# Variants of an antibody Fv against a bacterial four-helix bundle protein

The target was a bacterial four-helix bundle protein, or possibly one domain of it. The modelled site comprised its N-terminal segment and adjoining helix, a loop with its flanking helix ends, and part of a helix near the C terminus.

Target sequence: MYHSFEDLDVWKKACRLATDTYTALKECRDYGLKDQMTRAAVSVASNIAEGAERDSKAEFARFMHIAKGSAAELRTQLYIATRLGVIPAPRAQELVEETKHIAAMLQNLTAKVHVKPKT

Starting Fv: VH: QVQLVQSGAEVKKPGSSVKVSCKASGGSFKRHLYSWVRQAPGQGLEYLGEVLPMYDIINYNKKFKGRVTITADKSTSTAYMELSSLRSEDTAVYYCARGLKQQKKKKKALDYWGQGTMVTVSS VL: DVVMTQSPLSLPVTLGQPASISCRSSQSLLLLPNLIFFNWFQQRPGQSPRRLIYKASNRNSGVPDRFSGSGSGTDFTLKISRVEAEDVGVYYCMQTLESPKTFGQGTKLEIK

Backbone model:
């Protein structure tokens, strides 16, 4: 691979989201929720990296859609964590907005990869 | 050996557009990230945006509010940057640049820059 | 935007003497262990810029070993152990972690 997935802005943001999620859950004692949330957060970055390594526009798009699904999963879990008081509301809101931003970036990437026929 | 050759200098009136080309020699054009950077006379460097042609991934500096359009033509191994609604403060040398990341089998990656394209915006 | 602040902006140096340029970012550029999105560039008079240092401390190919970079997080330094005439030019730091990528103001290195 002549370029690195490490150069992708969405991958960088996904990595920060994952580490910020771990940090935000550092004092969390609900180990089941914590495990699910950190797993979903890591999956966003992992799927972006895997899609970029497949050297195929179609596979790239497929993995971006999977990553977007993981971002939505994490966003749902952040709302739950806020309700449960596991994460301070201001911090959880920041992470929620980041999942939305990443999802929008992923959506834009899949739109650009698709070759649309014109009539 | 990689070279980035840019289109020639241009003189433009305010309100018009300019499109600068950057032709890459060597293989694997679509697999590299091409960045655009400008430098006003006597000033520092300013990032405009970038393109990764393989996936048509494009990032822009929001400062330009959609005035910049970056594209790539894989068939001609050429990256383009177009700046619209030109203002006098857009007078600058415009550079394209590429980084090569393949390090394990050979020498460290080299940083490649075009020769620059002077764009002058005057009435 | 991430603000990159260089110091000094003008650096007159006697040939053969060391030089040091500092750059501070408005936020951490360390993403993961050993993954730092910080670079140093050199622009000689009348030339295109070239990358000297990537990932804060790694010399690019063809860069003399008298150039060294250090730092992590927000504070970075470029050092030239013995300044040579060919080192005249403007030096820029650049962060590549956050969009848009941003440069410092530049440090003009001159021979006294």
């Amino acid at each position: 691979m002549y370029h690195s997935f490490e150069d992708l802005d969405v991958w960088k943001k996904a990595c920060r989201l994952a580490t910020d999620t771990y940090t935000a859950l550092k004092e969390c004692r609900d180990y089941g929720l914590k495990d699910q949330m950190t797993r979903a957060a890591v999956s966003v970055a992992s799927n972006i990296a895997e899609g970029a390594e497949r050297d195929s526009k179609a596979e790239f798009a497929r993995f971006m859609h999977i990553a977007k699904g993981s971002a939505a999963e994490l966003r749902t879990q952040l709302y739950i964590a806020t309700r449960l008081g596991v994460i301070p509301a201001p911090r959880a809101q920041e992470l929620v907005e980041e999942t939305k931003h990443i999802a929008a970036m992923l959506q834009n990437l899949t739109a650009k990869v698709h070759v649309k026929p014109k009539t | 050996q990689v070279q980035l050759v840019q289109s020639g200098a241009e003189v433009k009136k305010p309100g018009s557009s300019v499109k600068v080309s950057c032709k890459a020699s060597g293989g694997s054009f679509k697999r590299h990230l091409y960045s655009w950077v400008r430098q006003a006379p006597g000033q520092g460097l300013e990032y405009l945006g970038e393109v990764l042609p393989m996936y048509d991934i494009i990032n822009y500096n929001k400062k330009f509010k959609g005035r910049v359009t970056i594209t790539a033509d894989k068939s001609t191994s050429t990256a383009y940057m177009e700046l619209s609604s030109l203002r006098s403060e857009d007078t600058a040398v415009y550079y394209c640049a590429r980084g090569l990341k393949q390090q394990k089998k050979k020498k460290k990656a080299l940083d490649y820059w075009g020769q620059g394209t002077m764009v002058t915006v005057s009435s | 935007d991430v603000v990159m602040t260089q110091s000094p902006l003008s650096l007159p140096v006697t040939l053969g003497q060391p030089a040091s340029i500092s750059c501070r970012s408005s936020q951490s550029l360390l993403l993961l262990p050993n993954l730092i999105f910080f670079n140093w560039f050199q622009q000689r008079p009348g030339q295109s810029p070239r990358r000297l240092i990537y990932k804060a401390s790694n010399r690019n190919s063809g860069v003399p070993d008298r150039f060294s970079g250090s730092g992590s997080g927000t504070d970075f330094t470029l050092k030239i152990s013995r300044v040579e005439a060919e080192d005249v030019g403007v030096y820029y730091c650049m962060q590549t972690l956050e969009s848009p990528k941003t440069f410092g103001q530049g440090t003009k290195l001159e021979i006294k």

All structures were computed rather than measured, so every effect on binding should be read as a prediction. Binder residues carry the prefix H: (heavy chain) or L: (light chain) and are numbered sequentially along each chain; unprefixed residues belong to the target. Each variant was built on and compared with the current lead, initially the starting Fv, and an edit was carried forward only where stated.

## 1. L:L31R

The binder was altered by L:L31R, and its predicted grip on the target was greatly loosened. In CDR-L1, L:Leu31 had rested against Lys12, Cys15 and Arg16. The arginine variant could not be placed reliably on the target, leaving its contacts unknown. A positive charge beside Lys12 and Arg16 plausibly replaced nonpolar packing with repulsion.

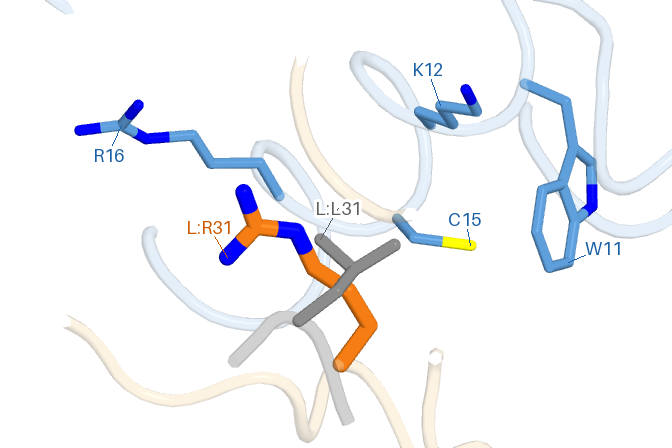
The L:L31R edit, with the old side chain in gray, the new one in orange, and target Trp11, Lys12, Cys15 and Arg16 in blue. The close-ups each come from a single predicted structure, whose polar contacts are dashed; the text follows the consensus of the predictions, so the two can differ.

## 2. H:R31H

The H:R31H variant probably bound about as strongly as the current lead. In CDR-H1, H:Arg31 had contacted Tyr2, shared a main-chain hydrogen bond with His3 and formed a salt bridge with Asp55. Histidine kept only the Tyr2 contact, and the salt bridge between H:Asp56 and Lys57 also disappeared. These polar interactions apparently contributed little net strength.

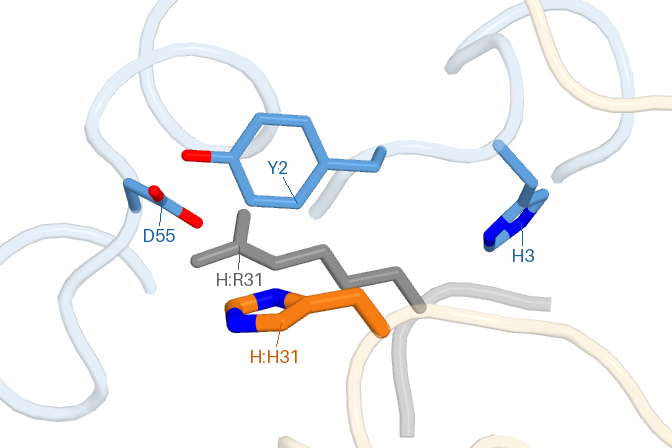
The H:R31H edit with target Tyr2, His3 and Asp55.

## 3. H:R31S

For the H:R31S variant, the computed strength of binding persisted. Serine likewise stayed against Tyr2 while giving up the bonds to His3 and Asp55. Tolerance of so small a residue suggested that neither the length nor the charge of arginine was essential.

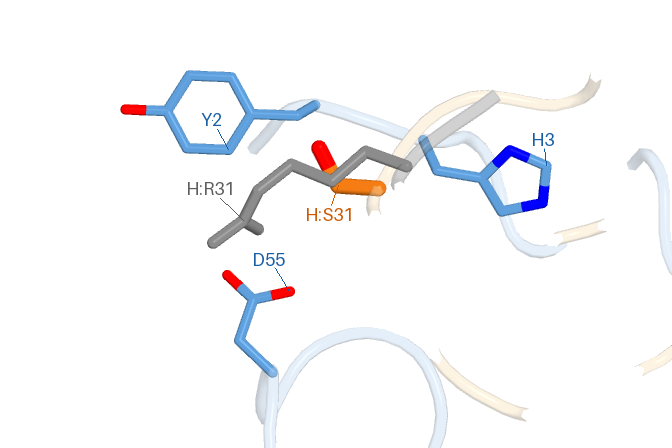
The H:R31S edit with target Tyr2, His3 and Asp55.

## 4. H:N59Y

Put simply, H:N59Y was predicted to leave the binder sticking much as before. The CDR-H2 asparagine had only grazed Asp9, whereas tyrosine lay against it, and H:Tyr55 gained a hydrogen bond to the Arg54 backbone. The added contacts brought no evident benefit.

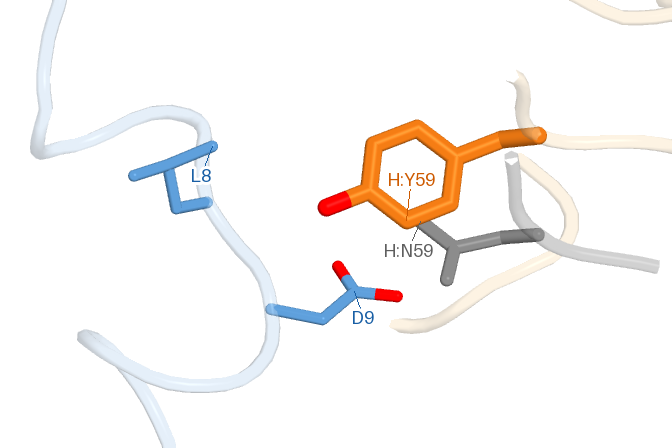
The H:N59Y edit with target Leu8 and Asp9.

## 5. H:I58F

The H:I58F edit kept the modelled grip about as it was. In CDR-H2, H:Ile58 had made glancing contact with Lys112, and phenylalanine found no consistent partner. The position appeared too peripheral for a larger hydrophobic group to matter.

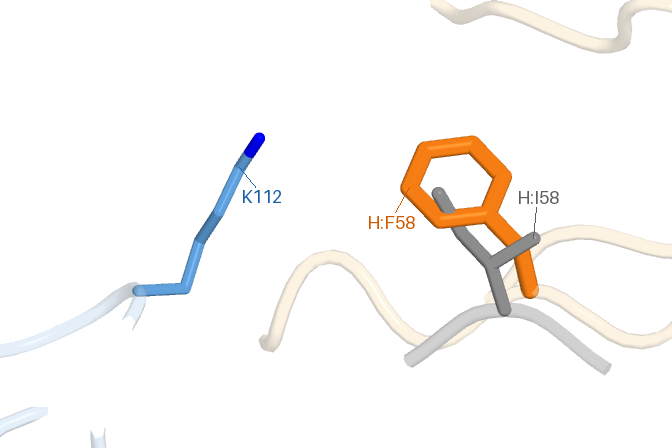
The H:I58F edit with target Lys112.

## 6. H:L52I

The H:L52I variant was expected to bind about as strongly as the current lead. Both isomers met His3 from CDR-H2. Nearby, H:Leu33 gained contact with Asp7, and H:Tyr55 exchanged Lys57 for His3. Altered branching thus seemed to redistribute the packing without improving it.

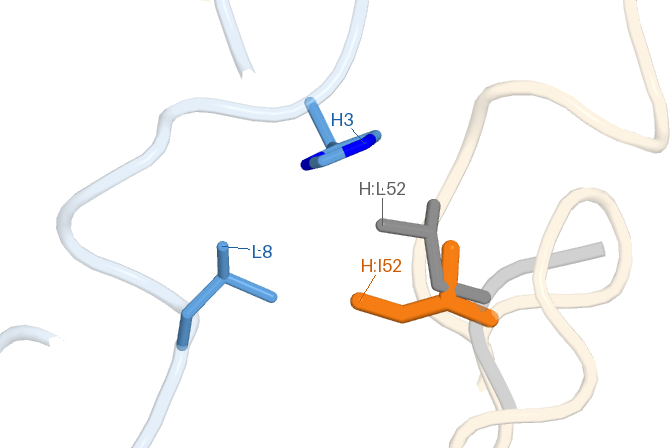
The H:L52I edit with target His3 and Leu8.

## 7. L:T96Q

For the L:T96Q variant, predicted binding strength held steady. Threonine and glutamine both hydrogen-bonded to Lys12 through the CDR-L3 backbone. Because this bond did not use the binder's side chain, it could presumably survive the substitution.

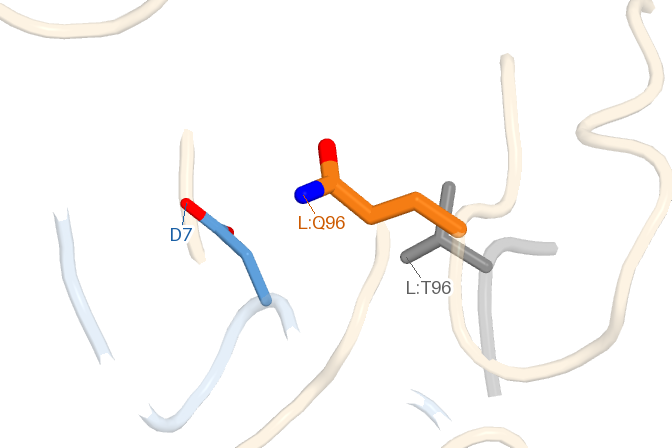
The L:T96Q edit with target Asp7.

## 8. L:L97W

In short, L:L97W made the binder stick less tightly in the prediction. Leucine in CDR-L3 had leaned on Lys12; tryptophan kept that contact, reached Arg16 and hydrogen-bonded to Lys12 through its backbone. Hydrogen bonds also appeared between L:Ser99 and Asp9 and between H:Tyr55 and the Arg54 backbone. However, L:Leu31 lost contact with Lys12, so the bulky indole may have disturbed packing worth more than these additions.

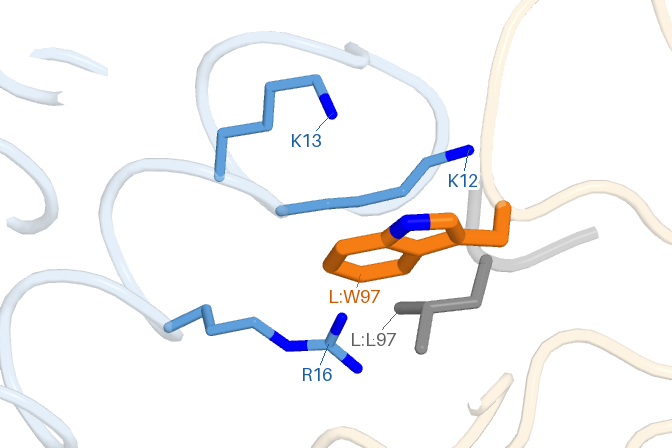
The L:L97W edit with target Lys12, Lys13 and Arg16.

## 9. H:Y55G

The binder was altered by H:Y55G, which loosened its computed grip. The CDR-H2 tyrosine had packed against Lys57 and Phe60, whereas glycine merely brushed Lys112 and Val113. A new contact between H:Leu33 and Asp7 did not compensate. Removing the ring probably uncovered nonpolar surface and may have made the loop more flexible.

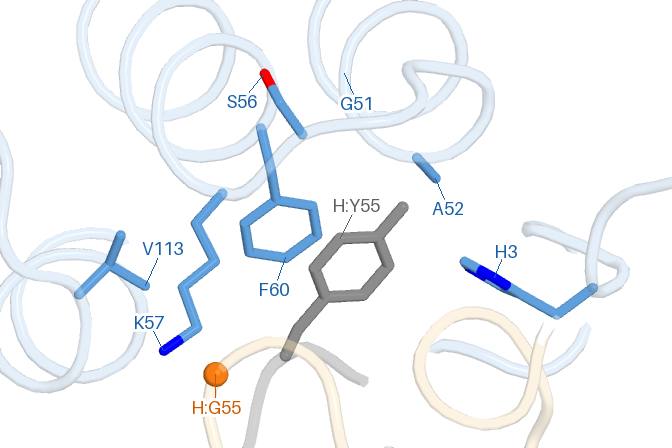
The H:Y55G edit with target residues including Lys57, Phe60 and Val113.

## 10. H:Y55F

The H:Y55F variant was predicted to bind more strongly and became the current lead. Where tyrosine had contacted Lys57 and Phe60, phenylalanine settled against His3, Ala52 and Phe60, and H:Leu33 met Asp7. Together with the glycine result, this suggested a site suited to an aromatic ring without a hydroxyl, a group that is costly to bury without a hydrogen-bond partner.

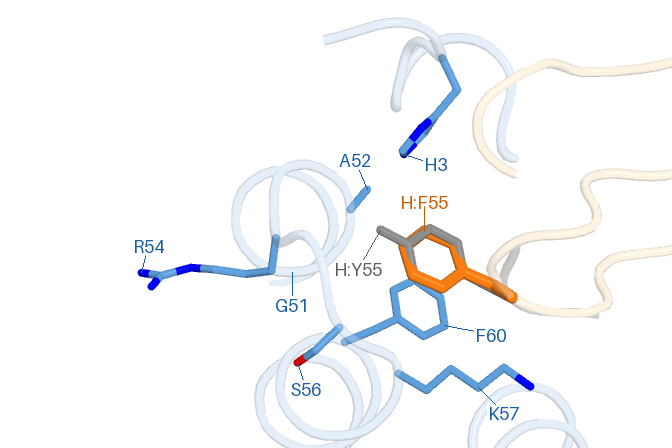
The H:Y55F edit with target residues including His3, Ala52, Lys57 and Phe60.

## 11. L:L35M

For the L:L35M variant, modelled binding strength was essentially unchanged. Leucine and methionine both lay against Trp11 from CDR-L1, and elsewhere H:Lys101 picked up contact with Met1. Either nonpolar side chain seemed adequate beside the indole.

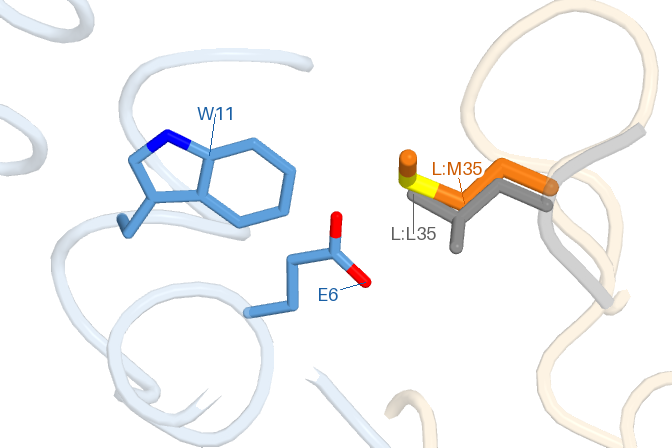
The L:L35M edit with target Glu6 and Trp11.

## 12. L:F37Y

Put simply, L:F37Y was predicted to make the binder stick more tightly, and it joined H:Y55F in the current lead. The CDR-L1 ring remained against Lys12 while tyrosine added a hydrogen bond to the Glu6 backbone. Here a hydroxyl had a partner, which apparently outweighed the lost contacts of H:Leu33 with Asp7 and H:Phe55 with His3.

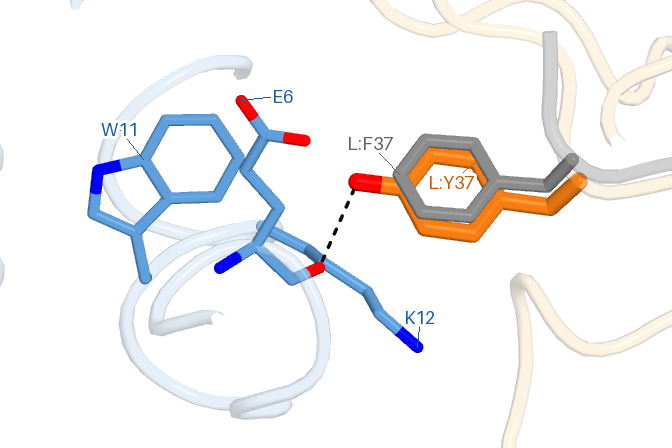
The L:F37Y edit with target Glu6, Trp11 and Lys12.

## 13. H:I57V

Altering the binder by H:I57V left its predicted grip much as it was. In the current lead, H:Ile57 of CDR-H2 sat against Phe60 and Leu109. Valine preserved both contacts, and H:Phe55 regained His3. The smaller β-branched residue appeared sufficient for this hydrophobic patch.

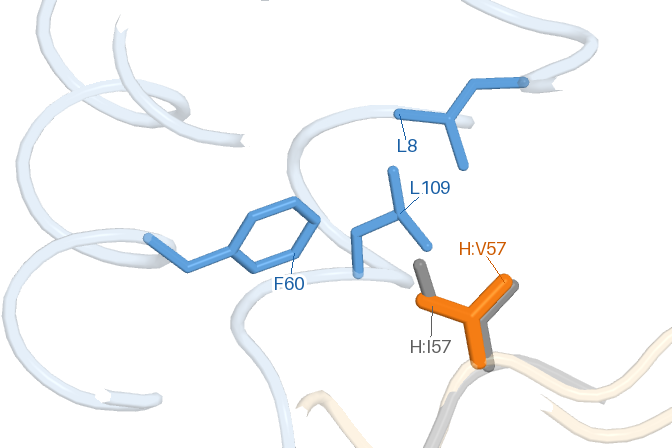
The H:I57V edit with target Leu8, Phe60 and Leu109.

## 14. H:K101G

The H:K101G variant was expected to bind more strongly, and the edit was added to the current lead. The CDR-H3 lysine had made no lasting target contact, and glycine only skimmed Asp7, but the binding pose shifted. H:Arg31 gained a main-chain hydrogen bond with Tyr2 and H:Met54 met Met1, although H:Glu50 came near the similarly charged Asp7. The benefit was probably indirect, with the small size or backbone freedom of glycine letting the Fv seat differently.

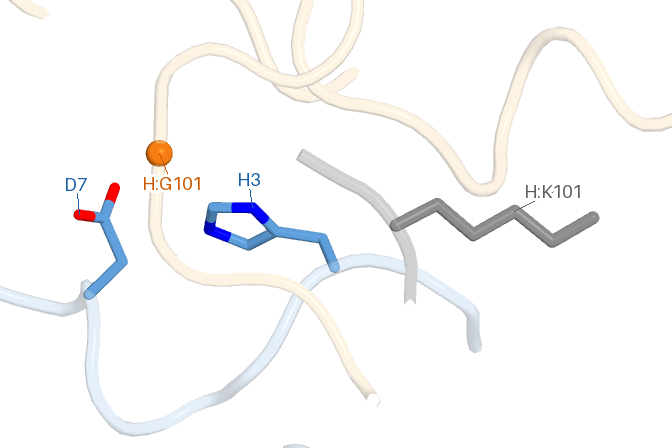
The H:K101G edit with target His3 and Asp7, the previous binder superposed on the new pose.

## 15. L:K55Y

For the L:K55Y variant, the computed strength of binding persisted. Lysine in CDR-L2 had scarcely reached Glu6, whereas tyrosine hydrogen-bonded to it. Meanwhile, L:Leu32 parted from Trp11 and L:Leu35 from Glu6, losses that may have offset the new bond.

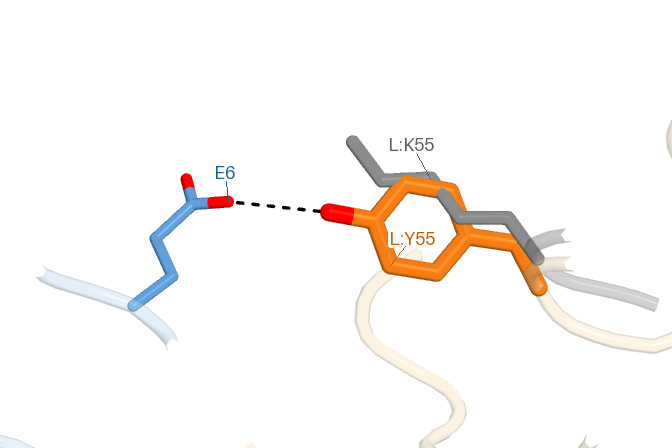
The L:K55Y edit with target Glu6.

## 16. H:H32Y

In brief, the binder was predicted to stick about as tightly with H:H32Y as without it. Both rings rested on Tyr2 from CDR-H1. The H:Gln102 backbone gained a hydrogen bond to His3, while L:Leu32 lost Trp11, apparently an even exchange.

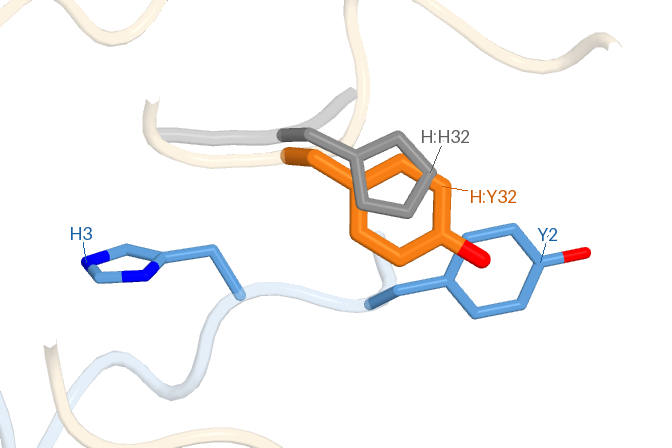
The H:H32Y edit with target Tyr2 and His3.

## 17. H:I57F

The binder was altered by H:I57F, and its modelled grip was thereby loosened. Phenylalanine retained the isoleucine's contacts with Phe60 and Leu109 and also reached Leu8, but H:Phe55 lost Ala52. Since valine had been tolerated, the likely problem was excess bulk crowding the neighbouring ring.

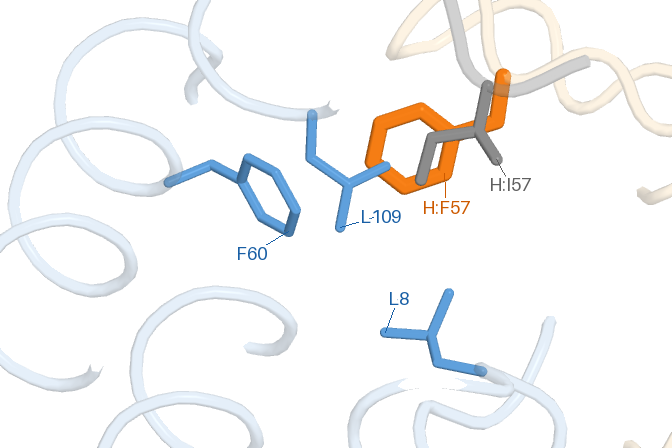
The H:I57F edit with target Leu8, Phe60 and Leu109.

## Final design and target preferences

The highest-ranked design combined H:Y55F, L:F37Y and H:K101G and was predicted to bind far better than the starting Fv.

Final Fv: VH: QVQLVQSGAEVKKPGSSVKVSCKASGGSFKRHLYSWVRQAPGQGLEYLGEVLPMFDIINYNKKFKGRVTITADKSTSTAYMELSSLRSEDTAVYYCARGLGQQKKKKKALDYWGQGTMVTVSS VL: DVVMTQSPLSLPVTLGQPASISCRSSQSLLLLPNLIYFNWFQQRPGQSPRRLIYKASNRNSGVPDRFSGSGSGTDFTLKISRVEAEDVGVYYCMQTLESPKTFGQGTKLEIK

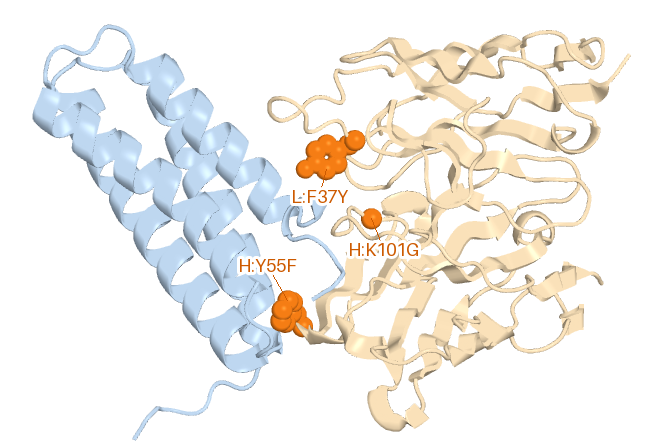
The final complex, with the target in pale blue, the binder in pale orange and side chains differing from the start as orange spheres.

On the helix bearing Trp11, Lys12 and Arg16, the predictions favored nonpolar packing from CDR-L1: leucine at L:31, leucine or methionine at L:35, and tyrosine at L:37 to reach the Glu6 backbone. CDR-L3 supported this patch through backbone hydrogen bonds to Lys12 and salt bridges from L:Glu98 to Arg16 and L:Lys101 to Asp7.

Around Ala52, Phe60 and Leu109, they favored phenylalanine at H:55 beside a compact isoleucine or valine at H:57. Near the target's N terminus, glycine was preferred to lysine at H:101. In the final model, H:Arg31, H:Gln102 and H:Lys104 held this segment through main-chain hydrogen bonds, although H:31 had earlier accepted histidine or serine and the other two positions were not varied.

The predictions argued most strongly against arginine at L:31, and also against glycine at H:55, phenylalanine at H:57 and tryptophan at L:97. Added contacts alone were a poor guide: the models disfavored bulky rings that reached new target residues at the expense of a neighbour's packing.